Designing a minibinder for a DUF2493 domain-containing protein

Target sequence: MKVIVAGSRSITSQDMVDRAIEESGFSVSVLVSGGARGVDRMGEKWAESQPIPYLVYPADWGEHGKSAGYIRNAEMAEWADALVAVWDGKSRGTKHMIETAHKSDMPIFVWFSDGRDPKEFTPVN

Starting minibinder: QSEVEYTKEEAIDIMVAIAGIMVRIIRRYVKNGGSGDEEETVDELTTNMKQFEKLLELLEAAQ

This is the structural model for those sequences.
Amino acid sequence: MKVIVAGSRSITSQDMVDRAIEESGFSVSVLVSGGARGVDRMGEKWAESQPIPYLVYPADWGEHGKSAGYIRNAEMAEWADALVAVWDGKSRGTKHMIETAHKSDMPIFVWFSDGRDPKEFTPVN
Amino acid sequence: QSEVEYTKEEAIDIMVAIAGIMVRIIRRYVKNGGSGDEEETVDELTTNMKQFEKLLELLEAAQ
């Protein structure tokens, strides 16, 4: 599967990100990254350690300003098959990634850094 | 986790996506007149090119 790994920039634990990917049960053949600090970069490091290839989608801050991250998230969701999100329950960028993947009707695995149980979203169709 | 194997179709699909991303990075750089973002542009291109090369090596090794 082509799997997006995204999450809150406040998260600093490589082990947490590794565990979230592995507990998702997704068979990751290529990792899709937004290139942000935190979870995105730790997902890239996880891919390197397997090893598997990963893609880093750019954001065009110059053209789209504040919306560049949201546009990048939509592009990733259009190409990928599933999402693993590692979320502090608060960050708006991660919320947007989850909502965008949900609109694309893909499998989603959410690992919460605040101690909540993981949450799964299963495709309707 | 064992080695991941790709069909020819899967590997081509991934390489096309990487190529598209690299074109977008270059277009952004050219559109911005090459100012302010050169180091970031090189890093982004280098990262994506390394993934392309890894896939190409896997395809070559499978022959």

Every structure and binding outcome described here is computed, and none has been measured.

1. Two replacements are made in the starting design, our initial baseline: I to L at position 18 and E to R at position 44. The variant ranks about level with it. In the binder's first helix, L18 rests against target L55 just as the isoleucine does. In its second helix, E44 only grazes target P58, whereas R44 reaches target G35 and V56 and hydrogen bonds to the G35 backbone. Binder R24 also gains polar links to target P58 and D60. The extra contacts bring no net advantage, and neither replacement is kept.

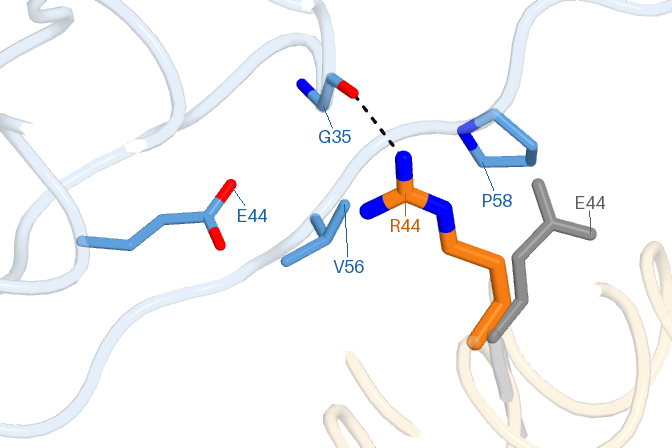
E to R at position 44, with the old side chain in gray, the new one in orange, and target G35, E44, V56 and P58 in blue. Dashes in these pictures mark polar contacts in a single prediction; the text counts only contacts that most of the models share.

2. Replacing R with M at position 28, in the first helix, leaves predicted affinity about the same. The arginine hydrogen bonds to the backbone of target A59 and leans on D60. Methionine cannot donate that bond, but its flexible, nonpolar side chain lies against target P58 and D60. Packing seems able to stand in for the polar contact, and the baseline keeps R28.

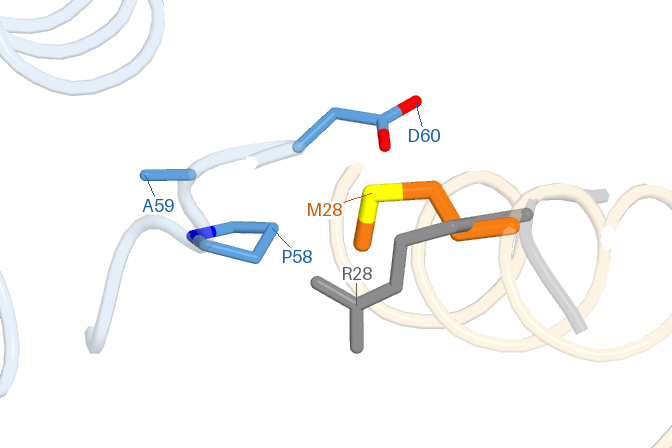
R to M at position 28, beside target P58, A59 and D60.

3. With R to T at position 24, the variant scores roughly even with the baseline. The short threonine gives up the first helix's salt bridge to target E75 and touches target P58 instead. Binder N48 also loses its hydrogen bond to the backbone of target V56, and binder L55 leaves target P53. The salt bridge therefore appears dispensable in this setting, but the replacement gains nothing and is dropped.

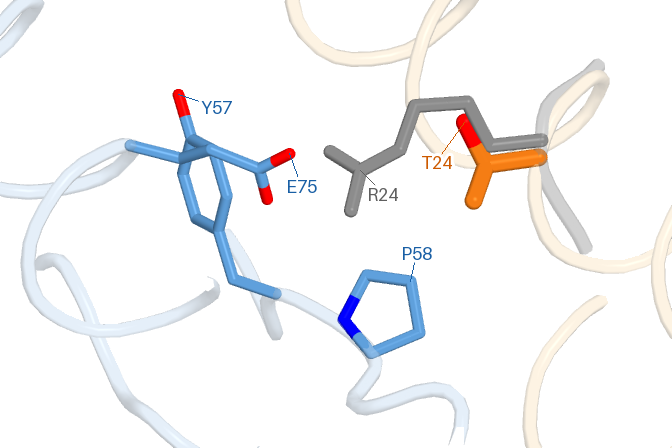
R to T at position 24, with target Y57, P58 and E75.

4. Y to F at position 6 and I to M at position 14 together rank worse than the baseline. Y6, in the binder's opening loop, hydrogen bonds to the backbone of target S29 and sits against S29 and P53, while I14 in the first helix meets target V30 and W79. The variant cannot be placed reliably on the target, so its contacts are unknown. The missing hydroxyl or the exchange of a branched side chain for a flexible one could be responsible. Both are discarded.

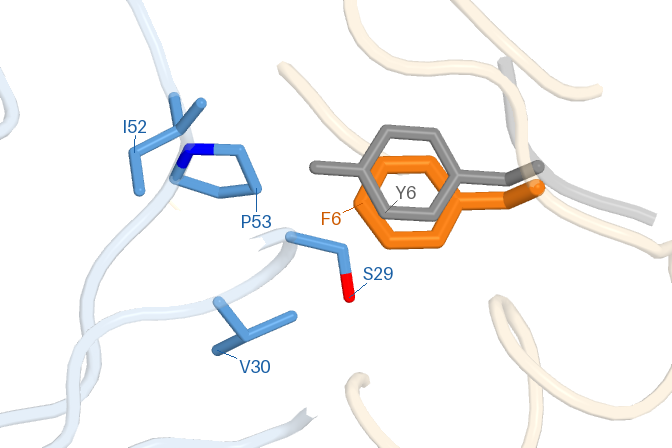
Y to F at position 6, near target S29, V30, I52 and P53.

5. The replacement of I with W at position 21 is predicted to destabilize the complex severely. From the first helix, the isoleucine fits against target L55 and Y57. With tryptophan, the prediction yields no trustworthy binding arrangement. A plausible reading is that the large, rigid ring finds no room where the helix lies close to the target. I21 stays.

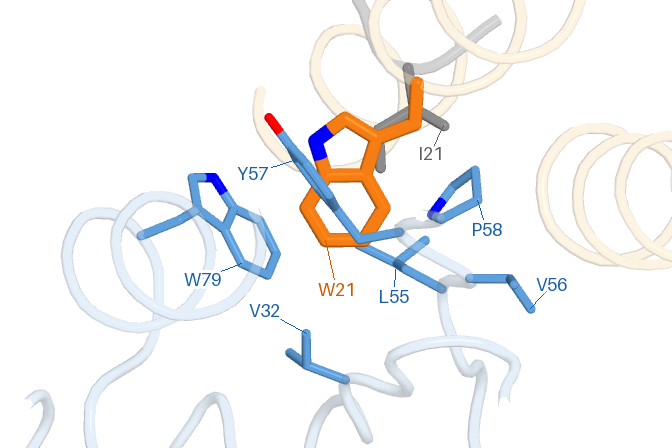
I to W at position 21, among target V32, L55, V56, Y57, P58 and W79.

6. Y to F at position 6, now paired with I to S at position 18, makes little difference to predicted affinity. F6 lacks the hydrogen bond to target S29 but keeps its ring against S29 and P53 and also reaches V30. The small S18 hardly reaches target L55, and the binder's own L55 loses target P53. Since phenylalanine is tolerated here, suspicion for variant 4 shifts toward M14, although that replacement is never tested alone. The baseline is unchanged.

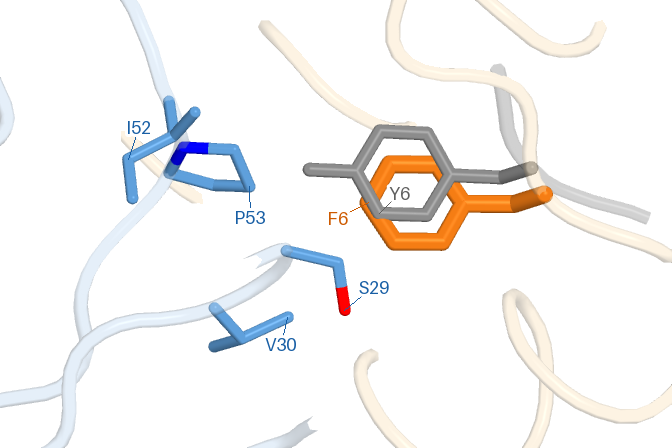
Y to F at position 6, shown with target S29, V30, I52 and P53.

7. This variant combines Y to W at position 6 with R to K at position 24, and it ranks alongside the baseline. Tryptophan, like tyrosine, has a ring and a hydrogen bond donor, and it preserves both the bond to target S29 and the contact with P53. Lysine maintains the salt bridge to target E75. Binder K31 gains a salt bridge to target D60, while binder L55 loses target P53. Similar chemistry gives a similar result, and neither replacement is carried forward.

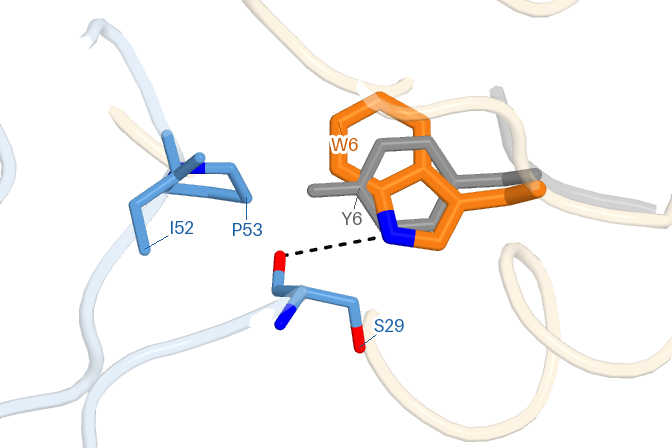
Y to W at position 6, next to target S29, I52 and P53.

8. Changing V to I at position 4 is predicted neither to stabilize nor to destabilize the complex appreciably. In the binder's opening loop, valine touches target S29 and I52, while the slightly larger isoleucine touches only I52. The added carbon finds no new partner, and V4 remains.

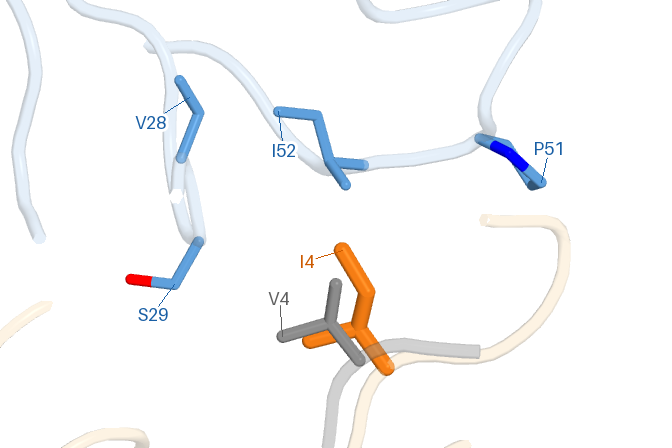
V to I at position 4, with target V28, S29, P51 and I52.

9. K to L at position 54 makes predicted affinity much higher. The lysine, in the second helix, has no lasting partner on the target. Leucine settles against target P51, I52 and P53, a nonpolar stretch of loop that probably suits it far more than it suits a charged side chain. Elsewhere, binder D13 gains a hydrogen bond and close contact with target W79. The gain comes even though binder V4, N48 and L55 lose contacts with target I52, V56 and P53, respectively. This variant becomes the baseline.

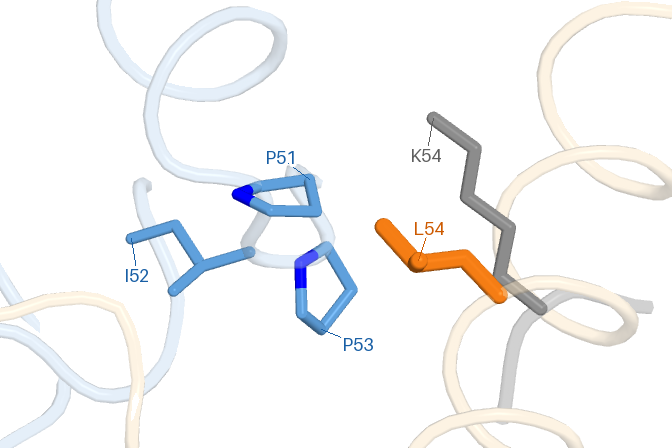
K to L at position 54, beside target P51, I52 and P53.

10. Q to R at position 1 and A to L at position 17 give a variant that scores far below the new baseline. The binder's terminal residue only brushes target Q50 in either form. In the first helix, A17 sits against target W79, and the bulkier leucine reaches target L55 as well. Binder L55 regains target P53, but binder D13 loses its salt bridge to target K2 and its hold on W79. Crowding by L17, a helical turn from D13, is the likelier cause, though the pair does not isolate it. Neither is kept.

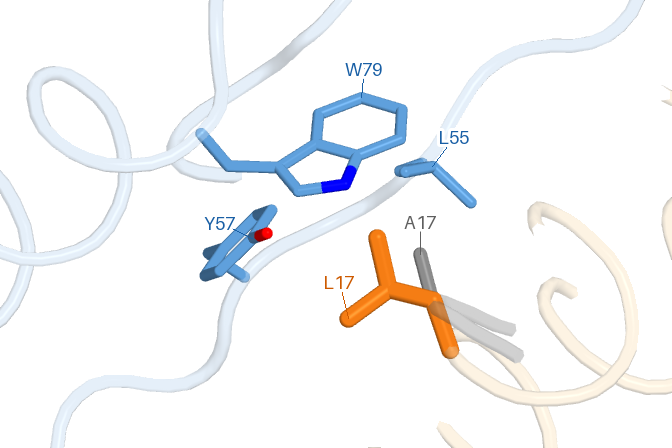
A to L at position 17, with target L55, Y57 and W79.

11. When V is replaced with I at position 23, the design ranks far worse. Neither side chain makes a persistent contact with the target from this spot in the first helix. Even so, binder D13 comes away from target W79 and binder L54 from target P51, while binder I21 and N48 gain contacts with target V56. The extra bulk may alter how the binder's helices fit together, but the contacts do not establish a cause. The baseline retains valine.

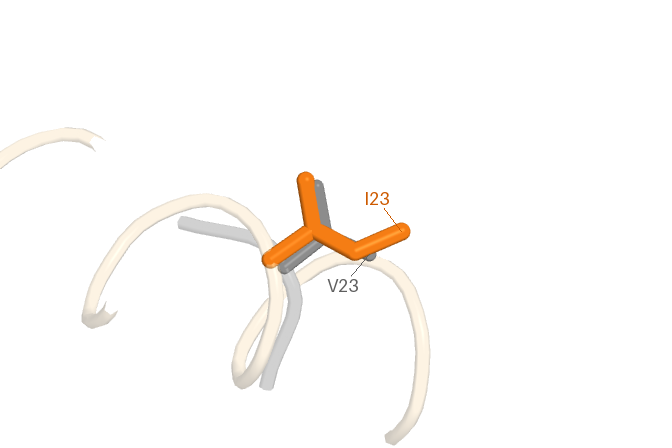
V to I at position 23, with no target residue near enough to be drawn.

12. S to L at position 2, together with T to M at position 47, lowers predicted affinity. In the opening loop, serine touches target P51, a contact that leucine does not maintain. In the second helix, methionine keeps the threonine's contact with target Y54 and extends to V56. Binder D13 again loses its interactions with target W79. The cost cannot be assigned to either replacement, and both are dropped.

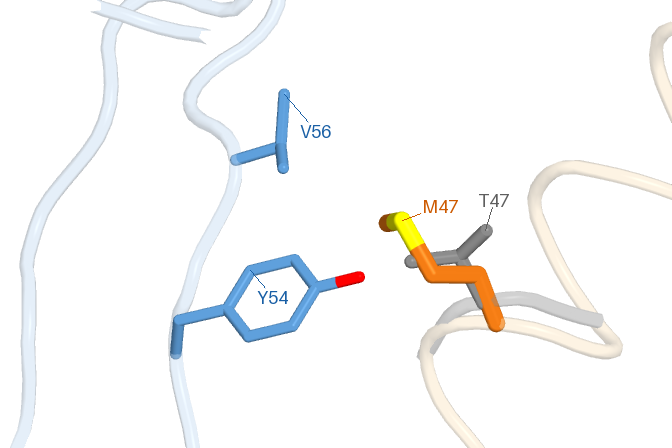
T to M at position 47, near target Y54 and V56.

13. I to L at position 18 and R to K at position 24 are jointly predicted to stabilize the complex. L18 lies against target L55 as before. K24 keeps the salt bridge to target E75, though in this model it lacks the arginine's contact with target P58. The contacts do not explain the gain, and each replacement has already appeared in a neutral pair, in variants 1 and 7. Neither can take sole credit, and both enter the baseline.

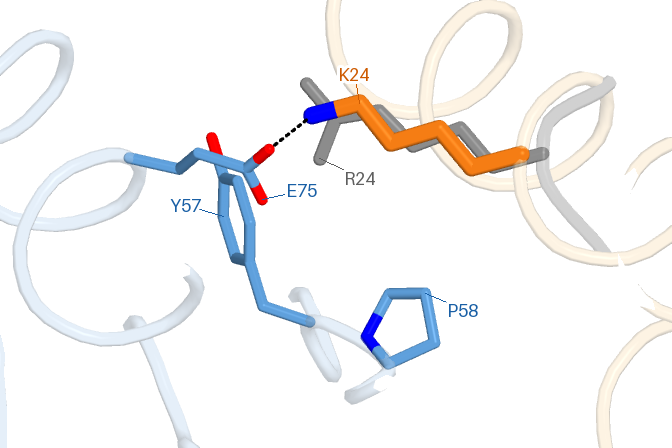
R to K at position 24, with target Y57, P58 and E75.

14. With K to R at position 31, the variant scores above the updated baseline. Lysine in the first helix forms a salt bridge with target E63. Arginine keeps that link, lies against E63, and also pairs with target D60. Its broad, positively charged guanidinium group is probably better shaped to span these neighboring acidic side chains. R31 joins the baseline.

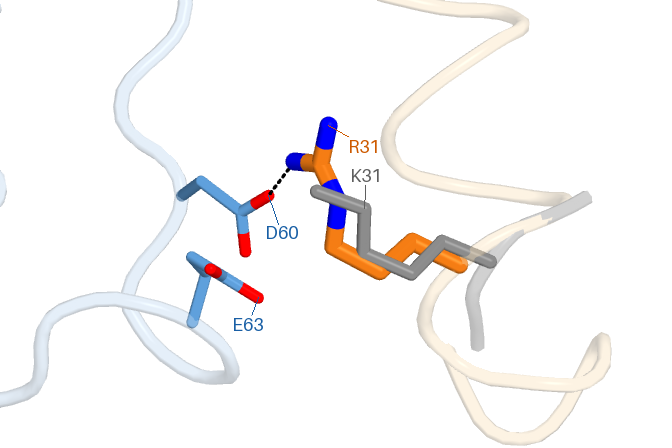
K to R at position 31, facing target D60 and E63.

15. Replacing A with E at position 17 is predicted to destabilize the complex. Glutamate retains the alanine's contact with target W79, adds target L55 and Y57, and hydrogen bonds to Y57. Taking a charged group out of water and placing it among these largely nonpolar side chains may cost more than the bond repays. Together with variant 10, this suggests that the site prefers a small residue. A17 is retained.

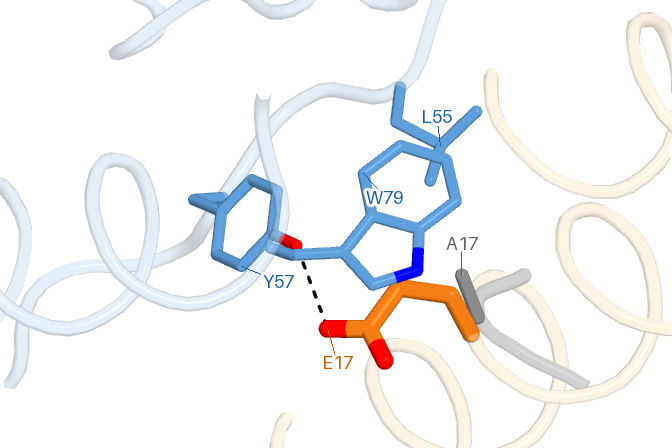
A to E at position 17, among target L55, Y57 and W79.

16. Q to N at position 51 leaves the ranking essentially unchanged. From the second helix, both amides touch target Y54 and hydrogen bond to its backbone, and the shorter asparagine also meets target P53. Either length seems able to present the amide to the exposed strand. The baseline keeps Q51.

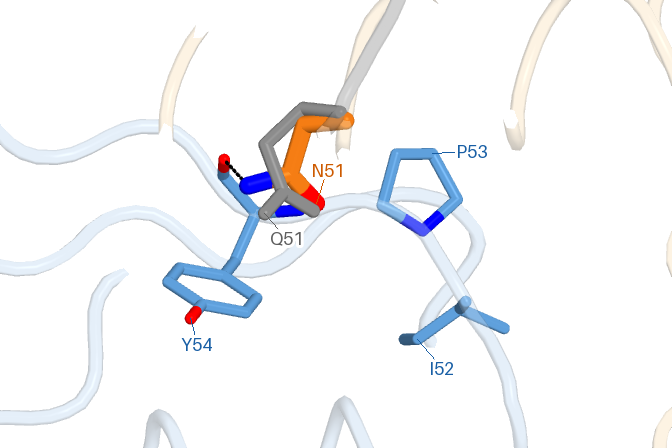
Q to N at position 51, alongside target I52, P53 and Y54.

17. For I to Q at position 25, predicted affinity is much lower. Both side chains reach target P58 from the first helix, but a polar amide is presumably a poorer partner for the proline ring. Other contacts shift too: binder I14, I21 and E44 gain target L55, P58 and V56, respectively. Meanwhile binder V4 leaves target S29, D13 loses its hydrogen bond to target W79, and R31 no longer lies against target E63. The replacement is discarded.

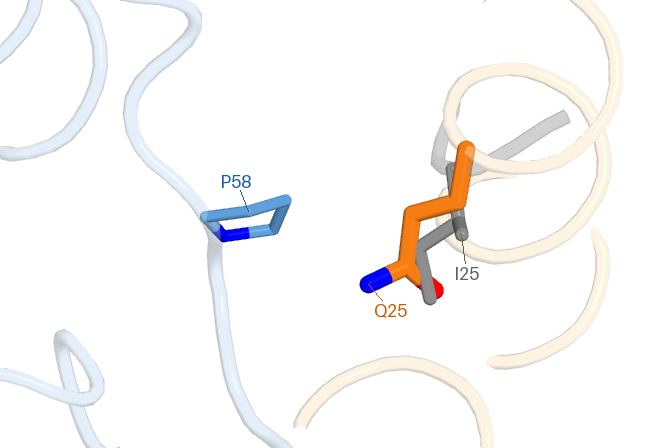
I to Q at position 25, next to target P58.

The best design overall is variant 14, which ranks far better than the start and has a confidently predicted interface. It carries I to L at position 18, R to K at position 24, K to R at position 31 and K to L at position 54.

Final sequence: QSEVEYTKEEAIDIMVALAGIMVKIIRRYVRNGGSGDEEETVDELTTNMKQFELLLELLEAAQ

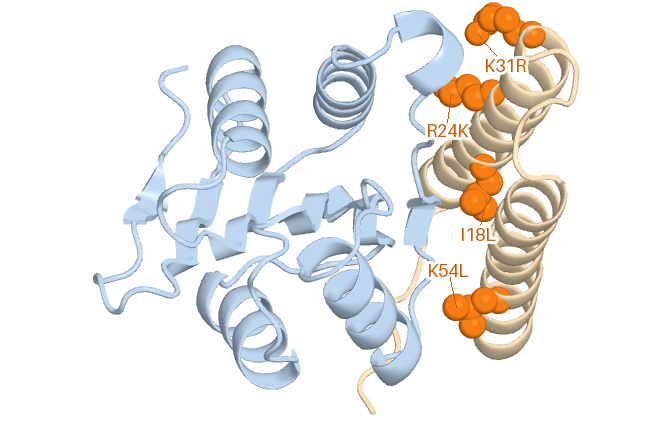
The whole final complex, with the target in pale blue, the binder in pale orange, and side chains that differ from the start as orange spheres.

The predictions favor a binder that covers the target's nonpolar surface with closely fitting side chains. The clearest gain comes from leucine at binder position 54, against target P51 to P53. Along the first helix, the favored set is I14 at target V30, a small A17 at W79, L18 at L55, I21 at L55 to Y57, and I25 at P58, although position 18 appears forgiving.

Polar contacts complete the modelled interface. Arginine is favored at binder position 31, facing target D60 and E63. Binder D13 engages target K2 and W79, and its bond to W79 disappears in several poorer variants. An amide at binder position 51 suits the backbone of target Y54, and position 6 accepts any of the aromatic rings tried. Binder K24 pairs with target E75 and R28 bonds to target A59, but both positions tolerate uncharged replacements.

The predictions argue against tryptophan at binder position 21, larger or charged residues at 17, glutamine at 25, and isoleucine at 23, even though that position does not touch the target. Added contacts alone do not reliably raise predicted affinity: the side chain's size and polarity also have to suit the site.